Variants of a minibinder against a FAS1 domain-containing protein

The target was a FAS1 domain-containing protein from Actinomycetes.

Target sequence: MNVARLATRLTVAAMATVMVTTVAATGAEASTKPLAQRSLAQVLLKDKGSFDHNAHDFDILKAAVLAVLKAKPNSPVKVLTQGQTRLTAFLPNDGAFQLLAKEATKARKTPSEKKAFTTIAGLGIDTVESVLLYHVVPGVRVTKSRALKADNAKLKTALGKTVKVDVRHPRHKPAQVWLKDADTNDRNARVIVFNVNAGNRQIAHVVDRVLRPINLP

Starting binder sequence: NVEEMKRLMEDLMNGAGFADQQMLNFLKVEEAGFKLERMRDAGIKMSEEEKEALDAFEKMLDSEKFWKDFEKALKEFEKEFEKEIEND

A model of the two together, with the target as the first chain:
């Protein structure tokens, strides 16, 4: 009886270890189809708009990427321009950045996209770069299907810190993918749109909160 | 350096230089201005020059002209960057 229960526990632990290793190590092997090479930078540049009222756009993210690459042309953020390079990215929309700016300034009202961008820029370019790198998982192409099967997986970001996949099964609703970041003081990010840039080596998912590699002010 | 911050804000308000220089000037001004805001909010005694710089910073961010010029510069940088990606 005790030996059988011990063997069962060891088997579960080994399978959990394999799942973590499989997601981290074999994600790149999952795609056998010819993949196109449109970069996520090209996806962001397709939006020709400027700062506006649409919280579902990526005006702030685009501006942040451009600012980092201008100030730091050799930044690892440059990988987002390299469409041949396999990666997964989590894209905060404008609403996610506006919420970050609101929290960082302890504002009572959600700031405009312009004010949110100024607040984000005010953190300093190295901090902005770190936040952007924390949204990039290099070397693997994690689809919606793979994310839903990867509960508790730790994704190593381009910053070197991890983001943990948290699959939730709310009653009477489709399964959800949440991302646990290093900032334990706030609500985790939820993936709200999956499989952006599908068919390409670089895949993305939209998140409703900015992932935070440290406790931001 | 408050003197440099004031000079950079004048350049930004006048639309001076190429788009890439405006982006770099903006980043320097934003970081410096954010530090000054935190000093004021923490109750740290500020020199008269620091108070003037913070006031000018807040005025710049409220300027429609500044934002029009900055967004134009940002769009010019976007086009330049898009060409670089296409050639790679």
């Amino acid at each position: 009886m005790n030996v059988a229960r011990l063997a069962t526990r060891l088997t579960v632990a080994a399978m959990a270890t394999v799942m973590v290793t499989t997601v981290a190590a074999t994600g790149a092997e999952a795609s056998t189809k010819p993949l196109a090479q449109r970069s996520l930078a090209q996806v962001l540049l397709k939006d020709k708009g400027s700062f506006d009222h649409n919280a579902h756009d990526f005006d702030i993210l685009k501006a942040a990427v451009l600012a980092v690459l201008k100030a730091k042309p050799n930044s690892p953020v440059k990988v987002l321009t390299q469409g041949q390079t396999r990666l997964t990215a989590f894209l905060p929309n404008d609403g996610a950045f506006q919420l970050l700016a609101k929290e960082a300034t302890k504002a009572r009202k959600t700031p405009s996209e312009k004010k949110a961008f100024t607040t984000i820029a005010g953190l300093g370019i190295d901090t902005v770069e770190s936040v952007l790198l924390y949204h990039v998982v290099p070397g693997v192409r994690v689809t919606k299907s793979r994310a839903l099967k990867a509960d508790n997986a730790k994704l190593k970001t381009a910053l070197g810190k991890t983001v943990k996949v948290d699959v939730r099964h709310p009653r009477h609703k489709p399964a959800q993918v949440w991302l646990k970041d290093a900032d334990t003081n706030d609500r985790n990010a939820r993936v709200i749109v999956f499989n952006v840039n599908a068919g390409n080596r670089q895949i993305a998912h939209v998140v409703d909160r900015v992932l935070r590699p440290i406790n931001l002010p | 350096n408050v003197e440099e911050m004031k000079r950079l804000m004048e350049d930004l308000m006048n639309g001076a230089g190429f788009a890439d220089q405006q982006m770099l000037n903006f980043l320097k001004v934003e970081e410096a201005g954010f530090k000054l805001e935190r000093m004021r909010d923490a109750g740290i005694k500020m020199s008269e020059e620091e108070k003037e710089a913070l006031d000018a910073f807040e005025k710049m961010l409220d300027s429609e002209k500044f934002w029009k010029d900055f967004e134009k510069a940002l769009k010019e940088f976007e086009k330049e960057f898009e060409k670089e990606i296409e050639n790679d």

All structures and outcomes were computed, so a prediction, not an assay, decided each comparison.

The first variant put serine in place of Phe34 in the binder's second helix and tryptophan in place of Glu71 in its fourth. Phe34 had rested on the target's Gly122 and Leu123, while Glu71 had touched target Phe51 and formed a salt bridge with Lys114. This variant seemed, in the prediction, to bind less strongly than the starting design, which remained the incumbent. Serine kept only Gly122, and tryptophan lay against target Gly49 and Ser50. Either the smaller nonpolar surface or the missing charge pair could have been responsible.

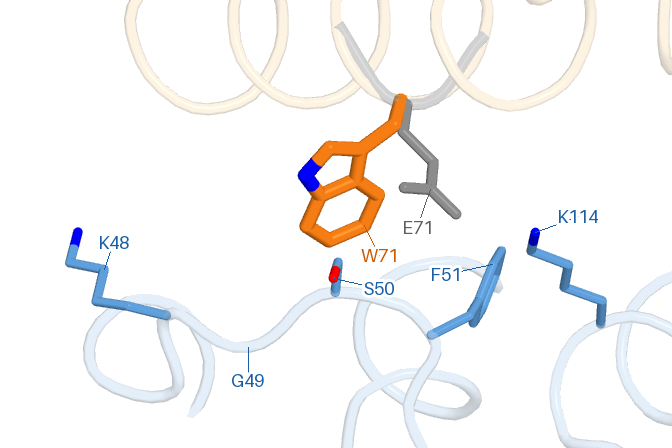
Tryptophan in place of Glu71, near target Gly49, Ser50, Phe51 and Lys114, with the old side chain gray, the new one orange and target residues blue. Each close-up shows one of several predicted models, with close polar atoms joined by dashes; the description keeps to bonds found in a majority of the models.

The next variant had aspartate in place of both Glu71 and Glu78. Further along the fourth helix than Glu71, Glu78 had lain across target Leu45, Lys62 and Leu66, pairing its charge with the lysine. The complex was predicted to hold far less tightly than the incumbent's, and both changes were dropped. The binder could not be placed reliably, so its new contacts were unknown. Aspartate keeps the charge but is one methylene shorter, which suggested that reach mattered at one or both positions.

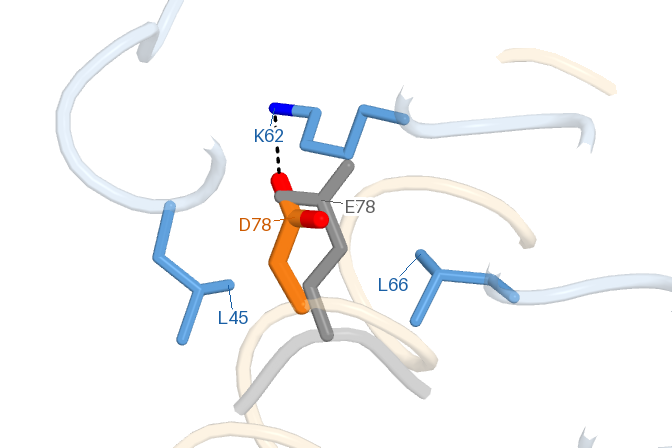
Aspartate in place of Glu78, with target Leu45, Lys62 and Leu66.

Aspartate was then tried in place of Leu61, a third-helix residue that had leaned on target Thr118. The modelled interface was plausibly as stable as before, and leucine stayed. The aspartate formed a salt bridge with target Lys115, while binder Trp67 lost contact with target Phe51. The new charge pair may have roughly repaid the lost packing.

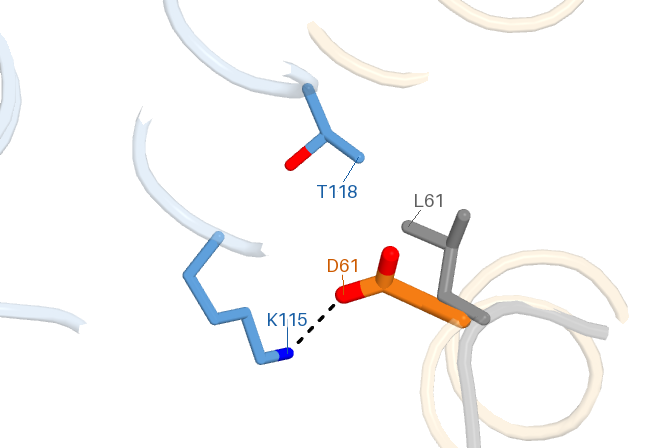
Aspartate in place of Leu61, with target Lys115 and Thr118.

Another variant combined glutamine in place of Phe34 with aspartate in place of Glu71, again altering the ring on target Gly122 and Leu123 and the acid beside target Phe51 and Lys114. Its predicted binding was weaker than the incumbent's, and it was set aside. Glutamine touched Gly122 and hydrogen-bonded to the backbone of target Thr118 and Thr119, but gave up Leu123. Aspartate scarcely reached either former partner. The new hydrogen bonds apparently did not make up for what the two changes removed.

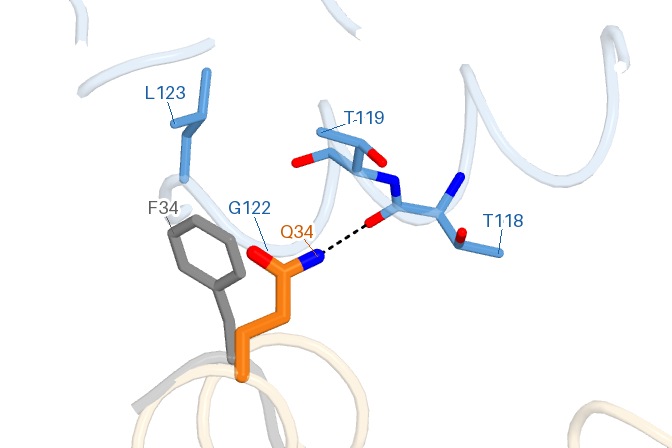
Glutamine in place of Phe34, with target Thr118, Thr119, Gly122 and Leu123.

Leucine was next put in place of Phe81, whose ring had extended from the fourth helix to target Leu45, Leu66, Leu69 and Thr81. The complex was computed to hold more tightly, and this variant became the incumbent. Leucine retained only Thr81. Binder Phe77 now met target Leu69 and binder Leu74 met target Ala63, although binder Asp20 and Leu24 let go of target Lys70. The smaller side chain may have let the helix settle differently, but its own contacts did not explain the gain.

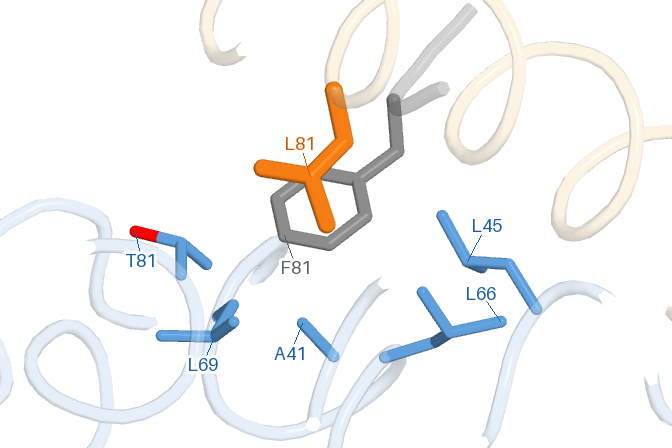
Leucine in place of Phe81, with target Leu45, Leu66, Leu69 and Thr81.

In the second helix, isoleucine went in place of Leu27, which had packed against target Ile125. The predicted interface was plausibly less stable, so leucine was kept. Isoleucine still touched Ile125; elsewhere, binder Asp20 regained its salt bridge with target Lys70 and binder Leu74 left target Ala63. The two side chains are equal in size, so shape was the likely cause. Isoleucine branches next to the backbone, which restricts its orientation and suits a helix less well.

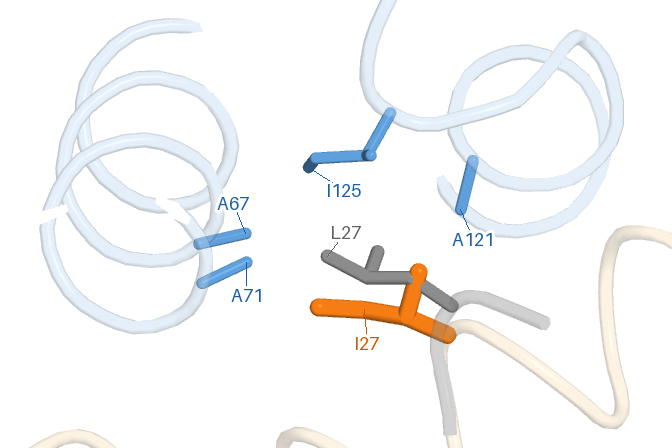
Isoleucine in place of Leu27, with target Ala67, Ala71, Ala121 and Ile125.

Methionine was then tried in place of Glu78, the binder's contact with target Leu45, Lys62 and Leu66. This variant was predicted to bind far less strongly than the incumbent and was discarded. No dependable arrangement of the complex emerged. Methionine offers length and nonpolar surface but no charge, so the loss of the salt bridge to Lys62 was a likely cause. Together with the earlier aspartate pair, the result suggested that the position needed both charge and reach.

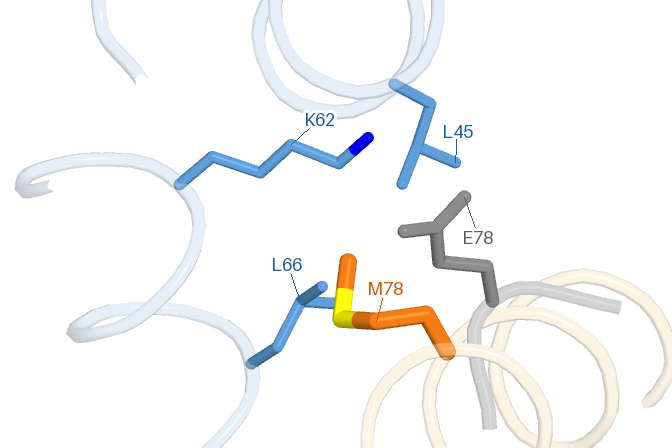
Methionine in place of Glu78, laid onto the earlier design's pose, with target Leu45, Lys62 and Leu66.

The following variant carried tyrosine in place of Phe57, in the third helix, and glutamine in place of Asp88, at the binder's C-terminus. Neither old residue had touched the target consistently. The modelled complex held more tightly, and both changes passed into the incumbent. Tyrosine only grazed target Thr118, and glutamine brushed target Thr81, Gln82 and Gln84. Binder Asp20 recovered its packing and salt bridge with target Lys70, and binder Leu81 reached target Leu45. The benefit may have been partly indirect, and it could not be assigned to either change alone.

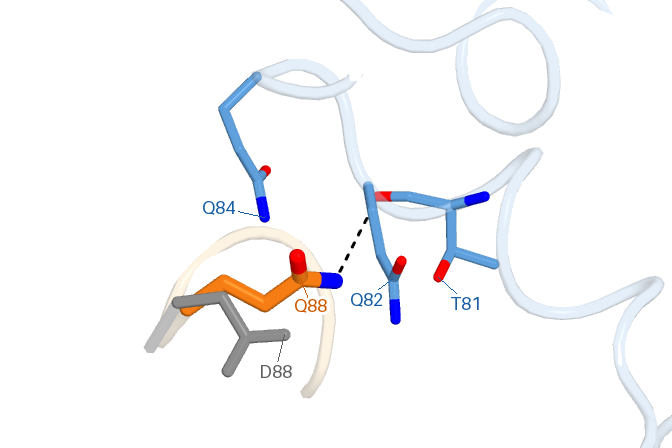
Glutamine in place of Asp88, with target Thr81, Gln82 and Gln84.

Aspartate in place of Glu71 was next tried by itself. In this incumbent the glutamate had made only glancing contact with target Ser50, Phe51 and Lys114. The computed interface was plausibly as stable as before, and the change was not kept. Both the aspartate and binder Lys75 hydrogen-bonded to Ser50. This tolerance pointed to the changes at binder Glu78 and Phe34 as the likelier causes of the earlier losses involving Asp71, although the surrounding design had since changed.

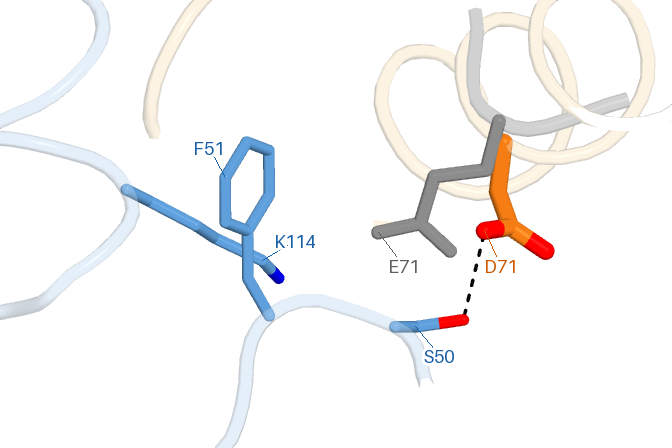
Aspartate in place of Glu71, with target Ser50, Phe51 and Lys114.

Aspartate also went in place of Glu37, a second-helix residue that had formed a salt bridge with target Lys115. The variant seemed, by prediction, to bind about as strongly as the incumbent, which was retained. The shorter acid had no lasting contact with the target, and some packing elsewhere lapsed, including that of binder Leu74 on target Leu66. The bridge to Lys115 probably contributed little, as is common for charge pairs open to water.

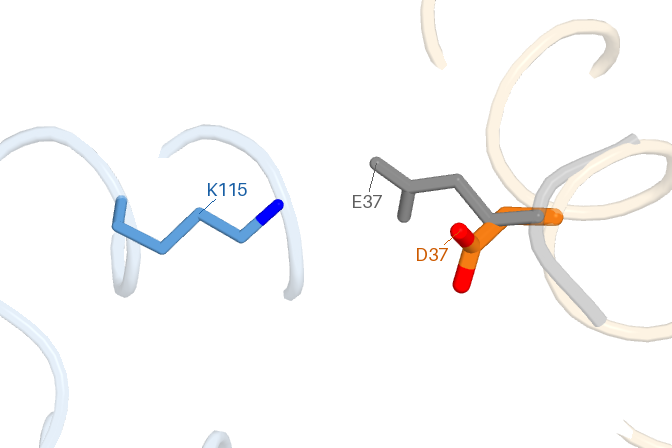
Aspartate in place of Glu37, with target Lys115.

On the same helix, alanine was put in place of Glu30, which had lain against target Thr118 and Ala121. The complex was expected to hold more tightly, and the variant became the incumbent. Alanine kept Ala121, while binder Phe26 and Tyr57 closed onto Thr118 and binder Trp67 left it. Binder Glu71 regained target Phe51, though contacts from the fourth helix to target Leu66 and Leu69 thinned. The glutamate had lacked a positive partner, so removing it may have spared the cost of partly burying a charge and made room for its neighbors. Alanine also favors a helix.

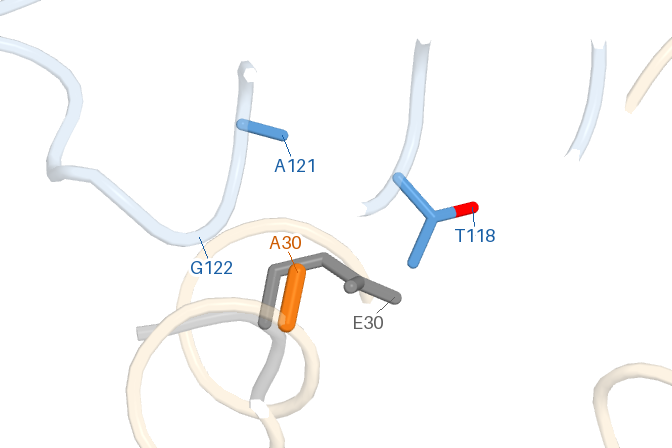
Alanine in place of Glu30, with target Thr118, Ala121 and Gly122.

Leucine was then tried in place of Gln88, which by now hydrogen-bonded to the backbone of target Thr81. The predicted interface was plausibly no more or less stable, and glutamine stayed. Leucine merely skimmed Thr81. A hydrogen bond from the presumably mobile end of a chain appeared to be worth little.

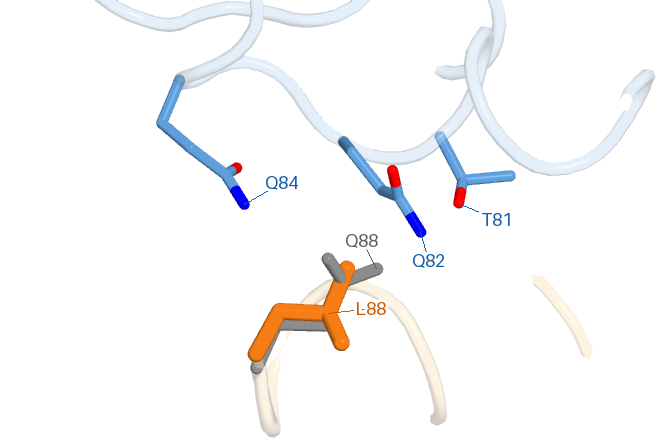
Leucine in place of Gln88, with target Thr81, Gln82 and Gln84.

Two fourth-helix changes came together, isoleucine in place of Trp67 and aspartate in place of Glu80. The tryptophan had packed against target Phe51 and Lys114, and the glutamate had formed a salt bridge with target Lys70. The variant was modelled as binding less strongly than the incumbent and was not carried forward. Isoleucine kept Lys114 but lost Phe51, as did binder Glu71, and aspartate hardly reached Lys70. Binder Arg38 and Tyr57 also parted from target Thr105 and Thr118, respectively. The loss could have come from reduced aromatic packing, the broken charge pair, or both.

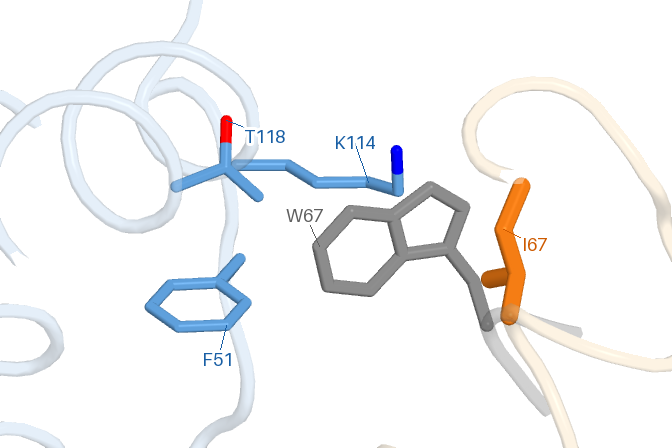
Isoleucine in place of Trp67, with target Phe51, Lys114 and Thr118.

Methionine went in place of Arg38, which had rested on target Thr105 from the second helix. The computed complex held about as tightly as the incumbent's, and arginine remained. Methionine made the same contact, suggesting that it depended on a long side chain more than on a positive charge.

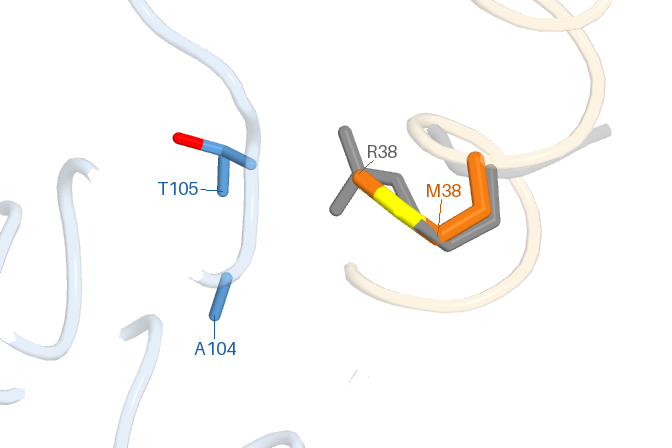
Methionine in place of Arg38, with target Ala104 and Thr105.

Phenylalanine was tried in place of Leu61, which still lay on target Thr118. The modelled interface was plausibly as stable as before, and the incumbent stood. The ring also packed against Thr118, and binder Phe26 gained target Ala121. Since both an acid and an aromatic ring had been tolerated here, the position probably sat at a forgiving edge of the interface.

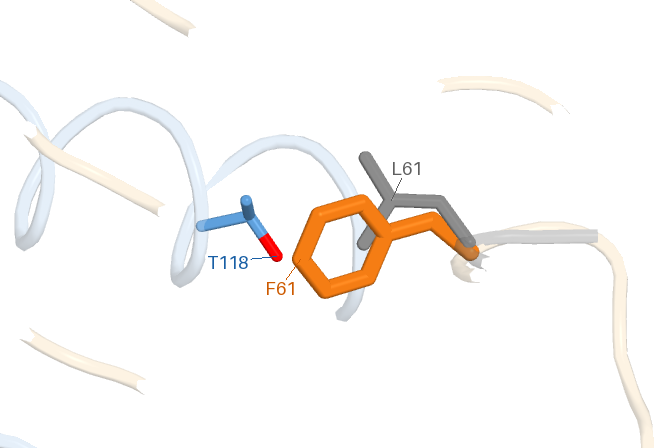
Phenylalanine in place of Leu61, with target Thr118.

The best design overall thus had alanine in place of Glu30, tyrosine in place of Phe57, leucine in place of Phe81 and glutamine in place of Asp88. Its interface was predicted with confidence, and its computed binding was far better than that of the start.

Final binder sequence: NVEEMKRLMEDLMNGAGFADQQMLNFLKVAEAGFKLERMRDAGIKMSEEEKEALDAYEKMLDSEKFWKDFEKALKEFEKELEKEIENQ

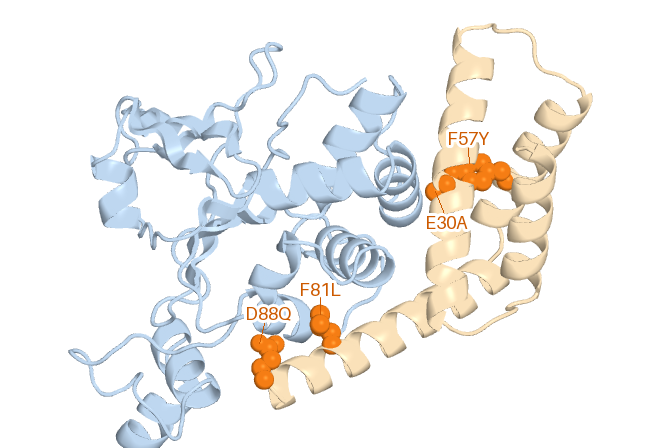
The whole final complex, with the target pale blue, the binder pale orange and the side chains that differ from the start as orange spheres.

Against this target, the predictions favored nonpolar packing from the binder's second and fourth helices, supported by well-placed acids. On the fourth helix, the clearest preference was for Glu78, long enough to lie on target Leu45 and charged to pair with target Lys62. Leucine suited binder position 81, beside target Leu45, Leu69 and Thr81, better than phenylalanine did. Keeping binder Trp67 on target Phe51 and binder Glu80 at target Lys70 was also favored, though these were tested only together. On the second helix, the predictions favored leucine at 27 against target Ile125, a small uncharged residue at 30 against target Ala121, and probably phenylalanine at 34 over target Gly122 and Leu123. Binder Tyr57 and Gln88 helped as a pair, while binder Met23, Phe26, Phe70 and Phe77 supplied further packing but were never varied.

Binder positions 37, 38, 61, 71 and 88 tolerated the single changes tried. The predictions weighed against removing the charge at 78 or putting isoleucine at 27 and, less certainly, against shortening the acids at 78 and 80 or giving up the rings at 34 and 67.